# A minibinder on a helical surface of an Eikenella protein

The binder covers a surface formed by two helical stretches and the loop between them, where charged side chains lie among leucines and a tyrosine. This surface belongs to an F-actin binding domain-containing protein from Eikenella, and the sequence used here may be just one domain of it.

Target sequence: MPSNTNHVCFHCRTAVRRAKTHDQAVPCPECGRPCTRLSYKLAIPPKHQPKAWQALQNKIQAYHTGQAAYADQMQQRNKAELQQRIARLKQQAKQPGCGSKEYERLSRQLAEARHKLGQIQRQQYISHTLEHS

Starting binder, 63 residues: HLSEEERREIYSEAGKIIKAANNPEFARHFIAYIEDQIKDGKSKEEVIASFPKFLRMWKAFNS

Computed backbone of the complex, before any changes:
């Protein structure tokens, strides 16, 4: 199977095929606008069927919205799991009979969990700031 | 194996920190940390050198 994908222009209702590995912008041959890369197989409507082109655009928008929502949900779950891990590590360090080697092990795990949580929080802050600046 | 003098030197240094912390929970955990290292065969120098590390860990767990 060829490793090609479609790049579509919704303004001109045209499609251009390029290799799947192509990562450069693909200009529309009619208007020069950057085409939208399709990451999955969809039937490309005839040029003169504007309702079918609108349906294609709606499908692509719905797919991208769903992918963004899934990614956000996964990030929130990972954040919550790290927060729970940090709380458990603090509780374990307070237990009687925690030896020096165990205390140091818990400290390393705490630092790792806080580092990962900080990476998520910095990413969220950067994204939020760019949206509202 | 630590001599009695070496053990006294360890606890002389630890006592300064325990007094400054003024916290019985800190003291209990710090002493347990020290005693476990002595049980593991650490030298006086190794035990005393660990004190700043214990303080950082204590802060991290209690922040």
């Amino acid at each position: 199977m060829p490793s090609n994908t479609n790049h579509v222009c919704f303004h001109c209702r045209t499609a251009v095929r390029r290799a799947k590995t192509h990562d450069q912008a693909v200009p529309c041959p009619e208007c020069g606008r950057p085409c939208t890369r399709l990451s999955y197989k969809l039937a490309i409507p005839p040029k003169h069927q504007p309702k079918a082109w609108q349906a294609l655009q709606n499908k692509i928008q719905a797919y991208h919205t769903g992918q963004a929502a899934y990614a956000d949900q996964m990030q929130q779950r990972n954040k919550a799991e790290l927060q729970q891990r940090i709380a458990r590590l603090k509780q374990q360090a307070k237990q009687p009979g925690c030896g020096s080697k165990e205390y140091e092990r818990l400290s390393r795990q705490l630092a790792e969990a806080r580092h990962k949580l900080g990476q998520i929080q910095r990413q969220q802050y950067i994204s939020h700031t760019l949206e509202h600046s | 194996h630590l001599s009695e003098e070496e053990r006294r030197e360890i606890y002389s240094e630890a006592g300064k920190i325990i007094k400054a912390a003024n916290n019985p929970e800190f003291a209990r955990h710090f002493i347990a940390y020290i005693e476990d290292q002595i049980k593991d065969g650490k030298s006086k120098e190794e035990v005393i050198a660990s004190f700043p590390k214990f303080l950082r860990m204590w802060k991290a767990f209690n922040s």

The site runs from target L89 to R114, so below, residues numbered 89 and higher are the target's, and those up to 63 are the binder's. The binder meets it with helix 2, helix 3 and its C-terminus. All structures and outcomes are computed predictions, with no experimental confirmation. Each variant adds one mutation to the running best and is compared with it.

## Helix 2 against target G99 to E104

D36→S improves predicted binding. On helix 2, the aspartate rests against target G99 and S100 and hydrogen-bonds to the backbone and side chain of S100. Serine keeps all of this, although nearby D40 loses its salt bridge to target K101. A smaller, neutral side chain may sit more easily at the start of the target helix. This variant becomes the running best.

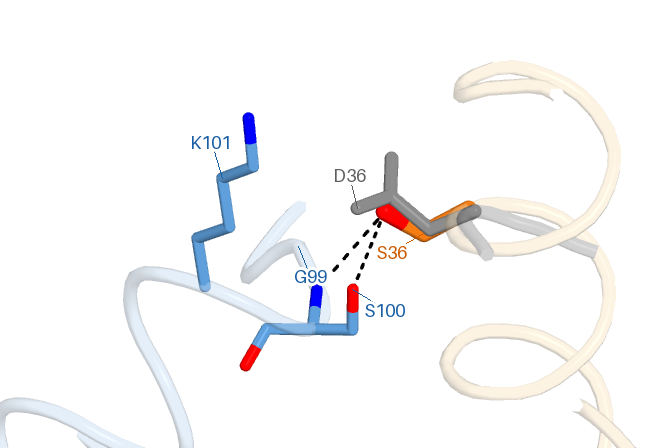
D36→S beside target G99, S100 and K101, with the old side chain gray, the new one orange and target residues blue. These views use one predicted model apiece and draw its polar contacts as dashes; only those that persist from model to model count as bonds in the text.

Y33→W is a large loss for predicted binding. The tyrosine, also on helix 2, lies against target S100, Y103 and E104 and hydrogen-bonds to E104. With tryptophan, the binder cannot be placed reliably. The larger ring lacks the hydroxyl and may not fit the same space.

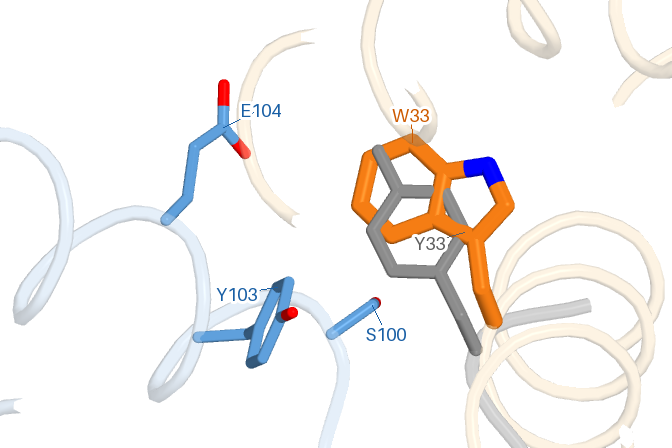
Y33→W with target S100, Y103 and E104.

Predicted binding after Y33→H is much weaker, and the binder's position is again uncertain. Histidine can form hydrogen bonds, but has a shorter reach. Since larger and smaller rings both fare badly, the site probably suits tyrosine's particular pairing of shape and hydroxyl.

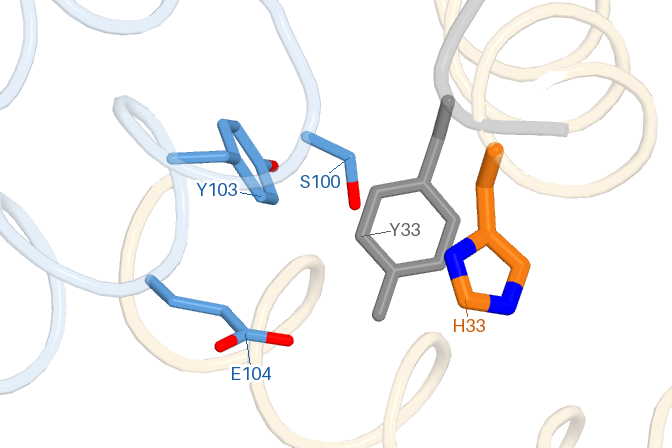
Y33→H with target S100, Y103 and E104.

## Helix 3 around target Y103

The M57→K variant shows sharply reduced binding to the target in the prediction. Methionine stretches from helix 3 across target Y103, E104 and S107, whereas lysine yields no dependable arrangement. Although lysine could in principle pair with E104, placing a charge in this packed spot is likely to be costly.

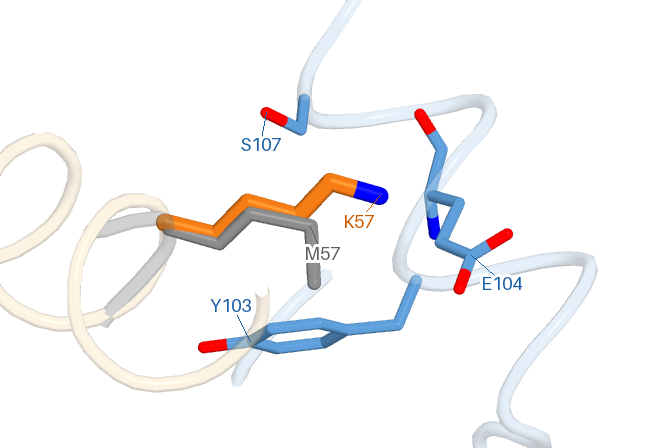
M57→K, laid onto the earlier design's pose, with target Y103, E104 and S107.

If we introduce W58→F, we see tighter predicted binding. Either ring only grazes target Y103, so the direct contacts do not explain the gain. Further along, the backbone of binder S63 gains a hydrogen bond to target R114, perhaps because the smaller ring lets the end of helix 3 settle differently. F58 joins S36 in the running best.

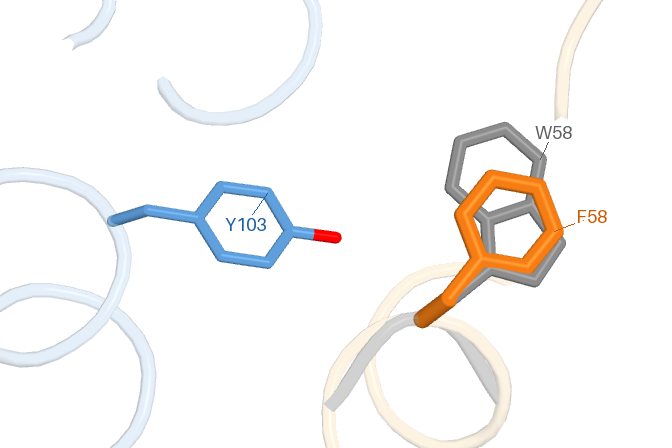
W58→F with target Y103.

Following F54→M, the target is predicted to be bound far worse than by the running best. Phenylalanine on helix 3 leans on target Y103, and with methionine no trustworthy complex emerges. Both are hydrophobic, which suggests that the flat, rigid ring matters here.

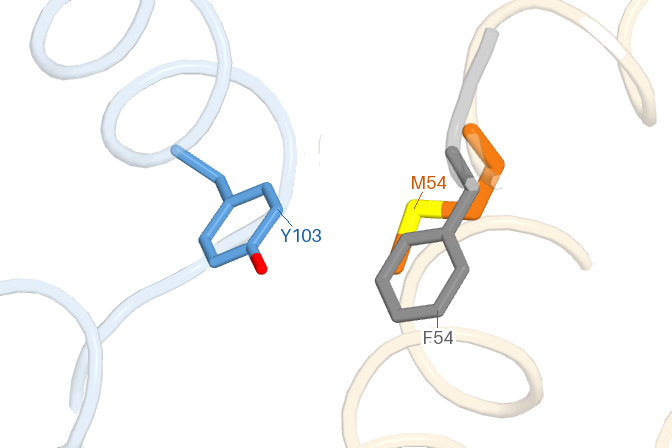
F54→M with target Y103.

F61→V greatly weakens predicted binding. Near the end of helix 3, phenylalanine nestles among target K90, A93, Y103, L106, S107 and L110, bridging both helices of the site. Valine leaves the docking unresolved. It is probably too short to fill this largely nonpolar space, and it is also less at home in a helix.

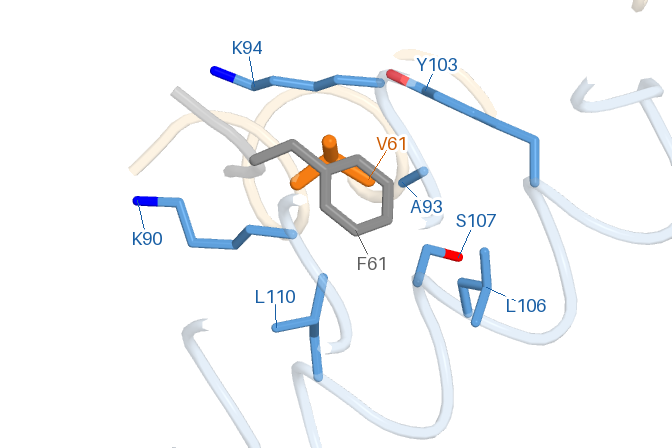
F61→V with target K90, A93, K94, Y103, L106, S107 and L110.

## Along the target helix from S100 to R114

D40→L is a large loss for modelled binding. In the running best, this helix 2 aspartate only brushes target S100 and K101, while leucine presses against K101. The added contact does not explain the loss, though a negative charge near that lysine may help even without a salt bridge.

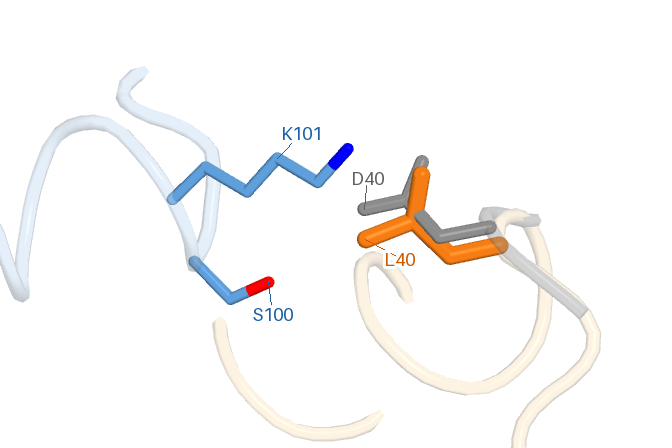
D40→L with target S100 and K101.

Binding after M57→S is predicted to be much weaker. Serine is too short to cover target Y103, E104 and S107 as methionine does, and the binder finds no convincing placement. Together with the lysine result, this suggests that position 57 needs both length and nonpolar character.

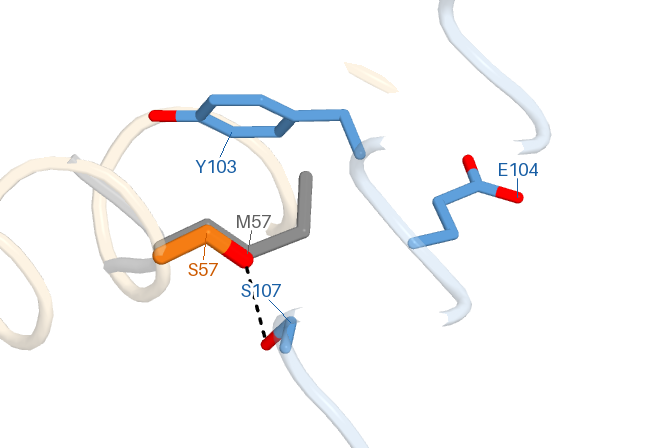
M57→S with target Y103, E104 and S107.

The S63→Y variant shows greatly reduced predicted binding. The binder's terminal serine hydrogen-bonds through its backbone to target K90 and R114, and makes a further hydrogen bond to R114. Tyrosine loses these bonds and merely skims R114. Its bulk may keep the chain end away from these basic side chains.

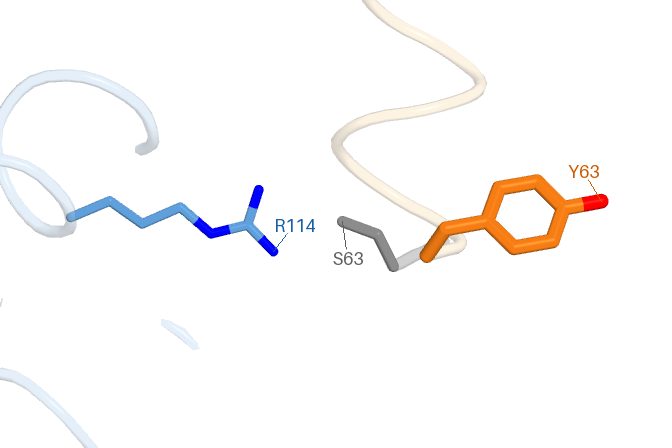
S63→Y with target R114.

If we introduce F61→S, we can expect far looser binding. The ring that spans target Y103, L106, L110 and their neighbors gives way to a small polar group, and the modelled complex becomes unreliable. Serine presumably leaves this hydrophobic surface uncovered.

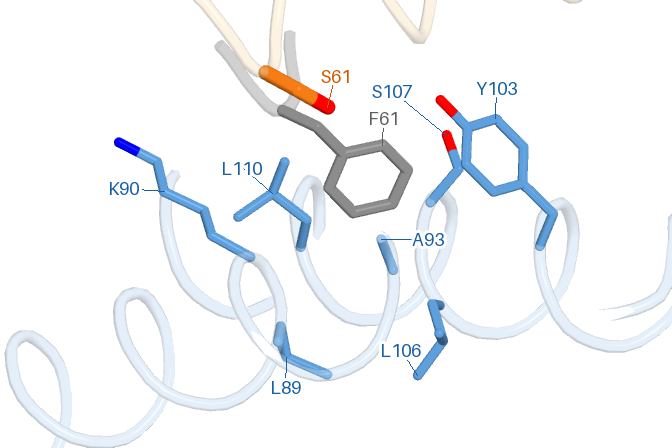
F61→S, laid onto the earlier design's pose, with target L89, K90, A93, Y103, L106, S107 and L110.

Following K53→R, the target is predicted to be bound about as well as by the running best. From helix 3, lysine and arginine each form a salt bridge with target E104, so either positive side chain appears to serve. The running best keeps K53.

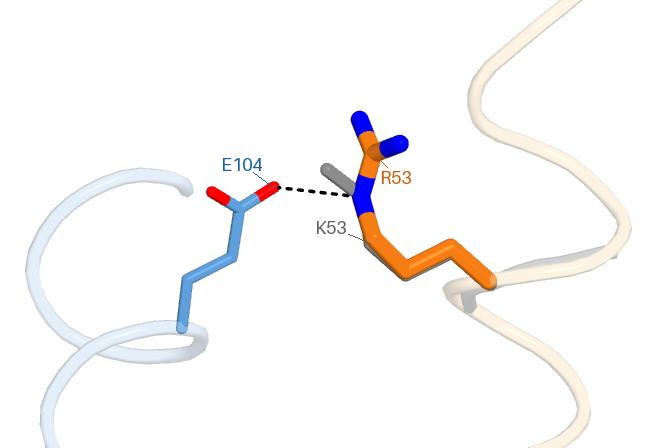
K53→R with target E104.

F61→L severely weakens computed binding. Leucine is hydrophobic and comfortable in a helix, yet it gives no credible pose to replace phenylalanine's fit between the target helices. With valine and serine also faring badly, the likely requirement is the size and flat shape of an aromatic ring.

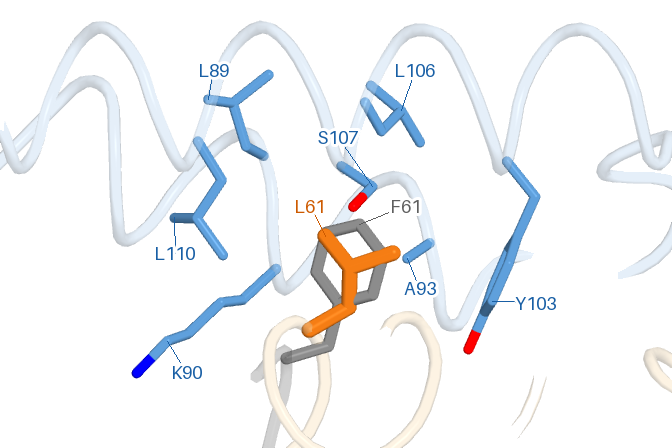
F61→L with target L89, K90, A93, Y103, L106, S107 and L110.

A60→L is a major loss for predicted binding. The backbone of this helix 3 alanine hydrogen-bonds to target R114. Leucine gains contact with target S107 and L110 but loses that bond. The extra bulk may displace R114, at a cost the new packing does not repay.

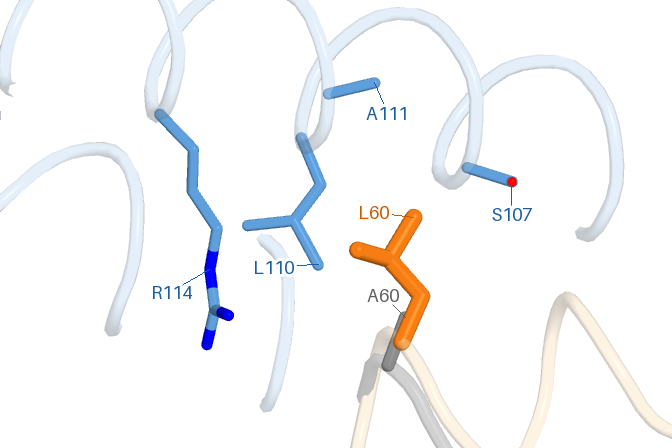
A60→L with target S107, L110, A111 and R114.

## The rim of the interface

Modelled binding after Q37→T is much weaker. Both side chains make only glancing contact with target S100, and binder D40 even gains a hydrogen bond to S100, so the contacts leave the result unexplained. One possibility is that threonine, which branches close to the backbone, unsettles helix 2.

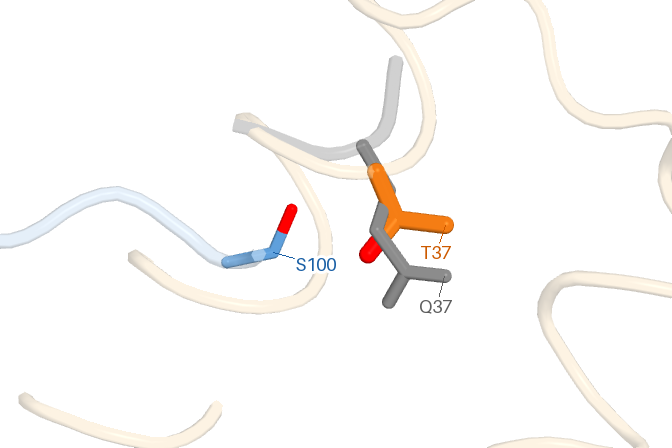
Q37→T with target S100.

The H29→Y variant shows reduced predicted binding. Histidine on helix 2 rests against target K94. Tyrosine keeps that contact and adds a hydrogen bond to the K94 backbone. These contacts do not account for the decline, although the larger ring may be awkward to accommodate.

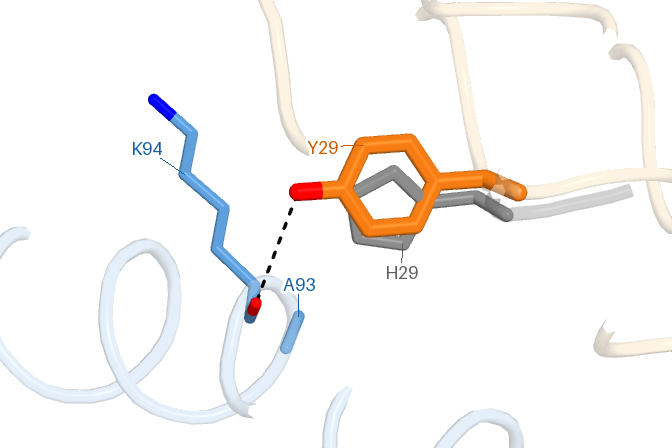
H29→Y with target A93 and K94.

If we introduce S63→T, we see looser predicted binding. Threonine retains a hydroxyl, but the chain end's hydrogen bonds to target K90 and R114 give way to faint contact. The loss is milder than with tyrosine, consistent with a position that has little room for added bulk.

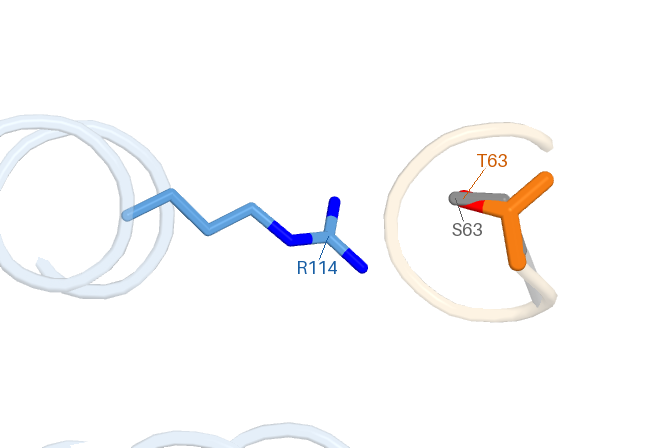
S63→T with target R114.

Following H29→Q, the target is predicted to be bound better than by the running best. Glutamine exchanges histidine's packing against target K94 for a hydrogen bond to target Y103, while binder R28 gains a hydrogen bond to the K94 backbone. A flexible amide may reach Y103 in a way that neither histidine nor tyrosine does. Q29 is carried forward.

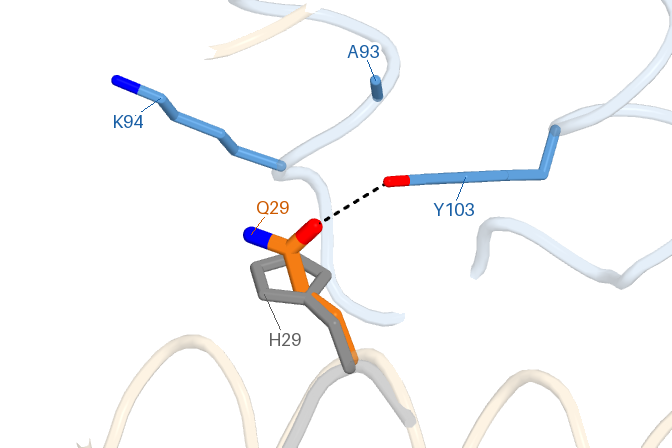
H29→Q with target A93, K94 and Y103.

## The interface as a whole

The best design overall combines H29→Q, D36→S and W58→F. It is predicted to bind far better than the starting binder, and its interface is modelled with confidence.

Final sequence: HLSEEERREIYSEAGKIIKAANNPEFARQFIAYIESQIKDGKSKEEVIASFPKFLRMFKAFNS

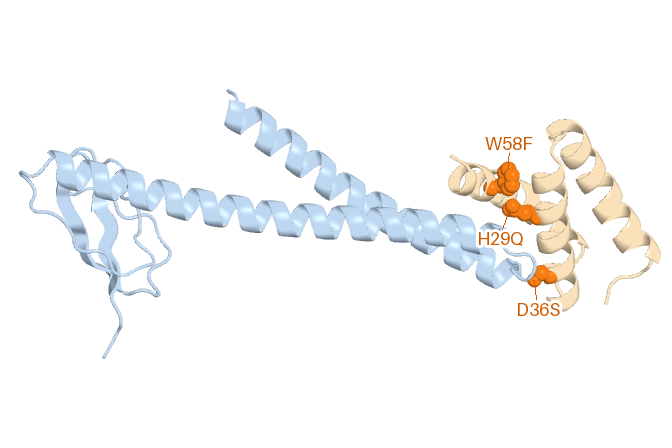
The whole final complex, with the target pale blue, the binder pale orange and side chains that differ from the start as orange spheres.

The predictions favor a binder that surrounds target Y103 with well-fitted large side chains. These are tyrosine at 33, which also hydrogen-bonds to target E104, phenylalanine at 54, a long nonpolar methionine at 57, and phenylalanine at 61 between the target helices. Every replacement tried at these positions brings a large predicted loss, even when the chemistry is similar.

Around this center, they favor polar contacts: glutamine at 29 for target Y103, serine at 36 for target S100, and lysine or arginine at 53 for target E104. Small residues, alanine at 60 and serine at 63, preserve the hydrogen bonds between the binder's C-terminal end and target K90 and R114. At 58, phenylalanine is preferred to tryptophan.

The predictions argue against shrinking the central side chains, placing a positive charge at 57, or adding bulk at 60 and 63. They also disfavor tyrosine at 29, threonine at 37 and leucine at 40. Each of those rim mutations adds a contact yet lowers predicted binding, so a new contact is best judged by its effect on the whole interface.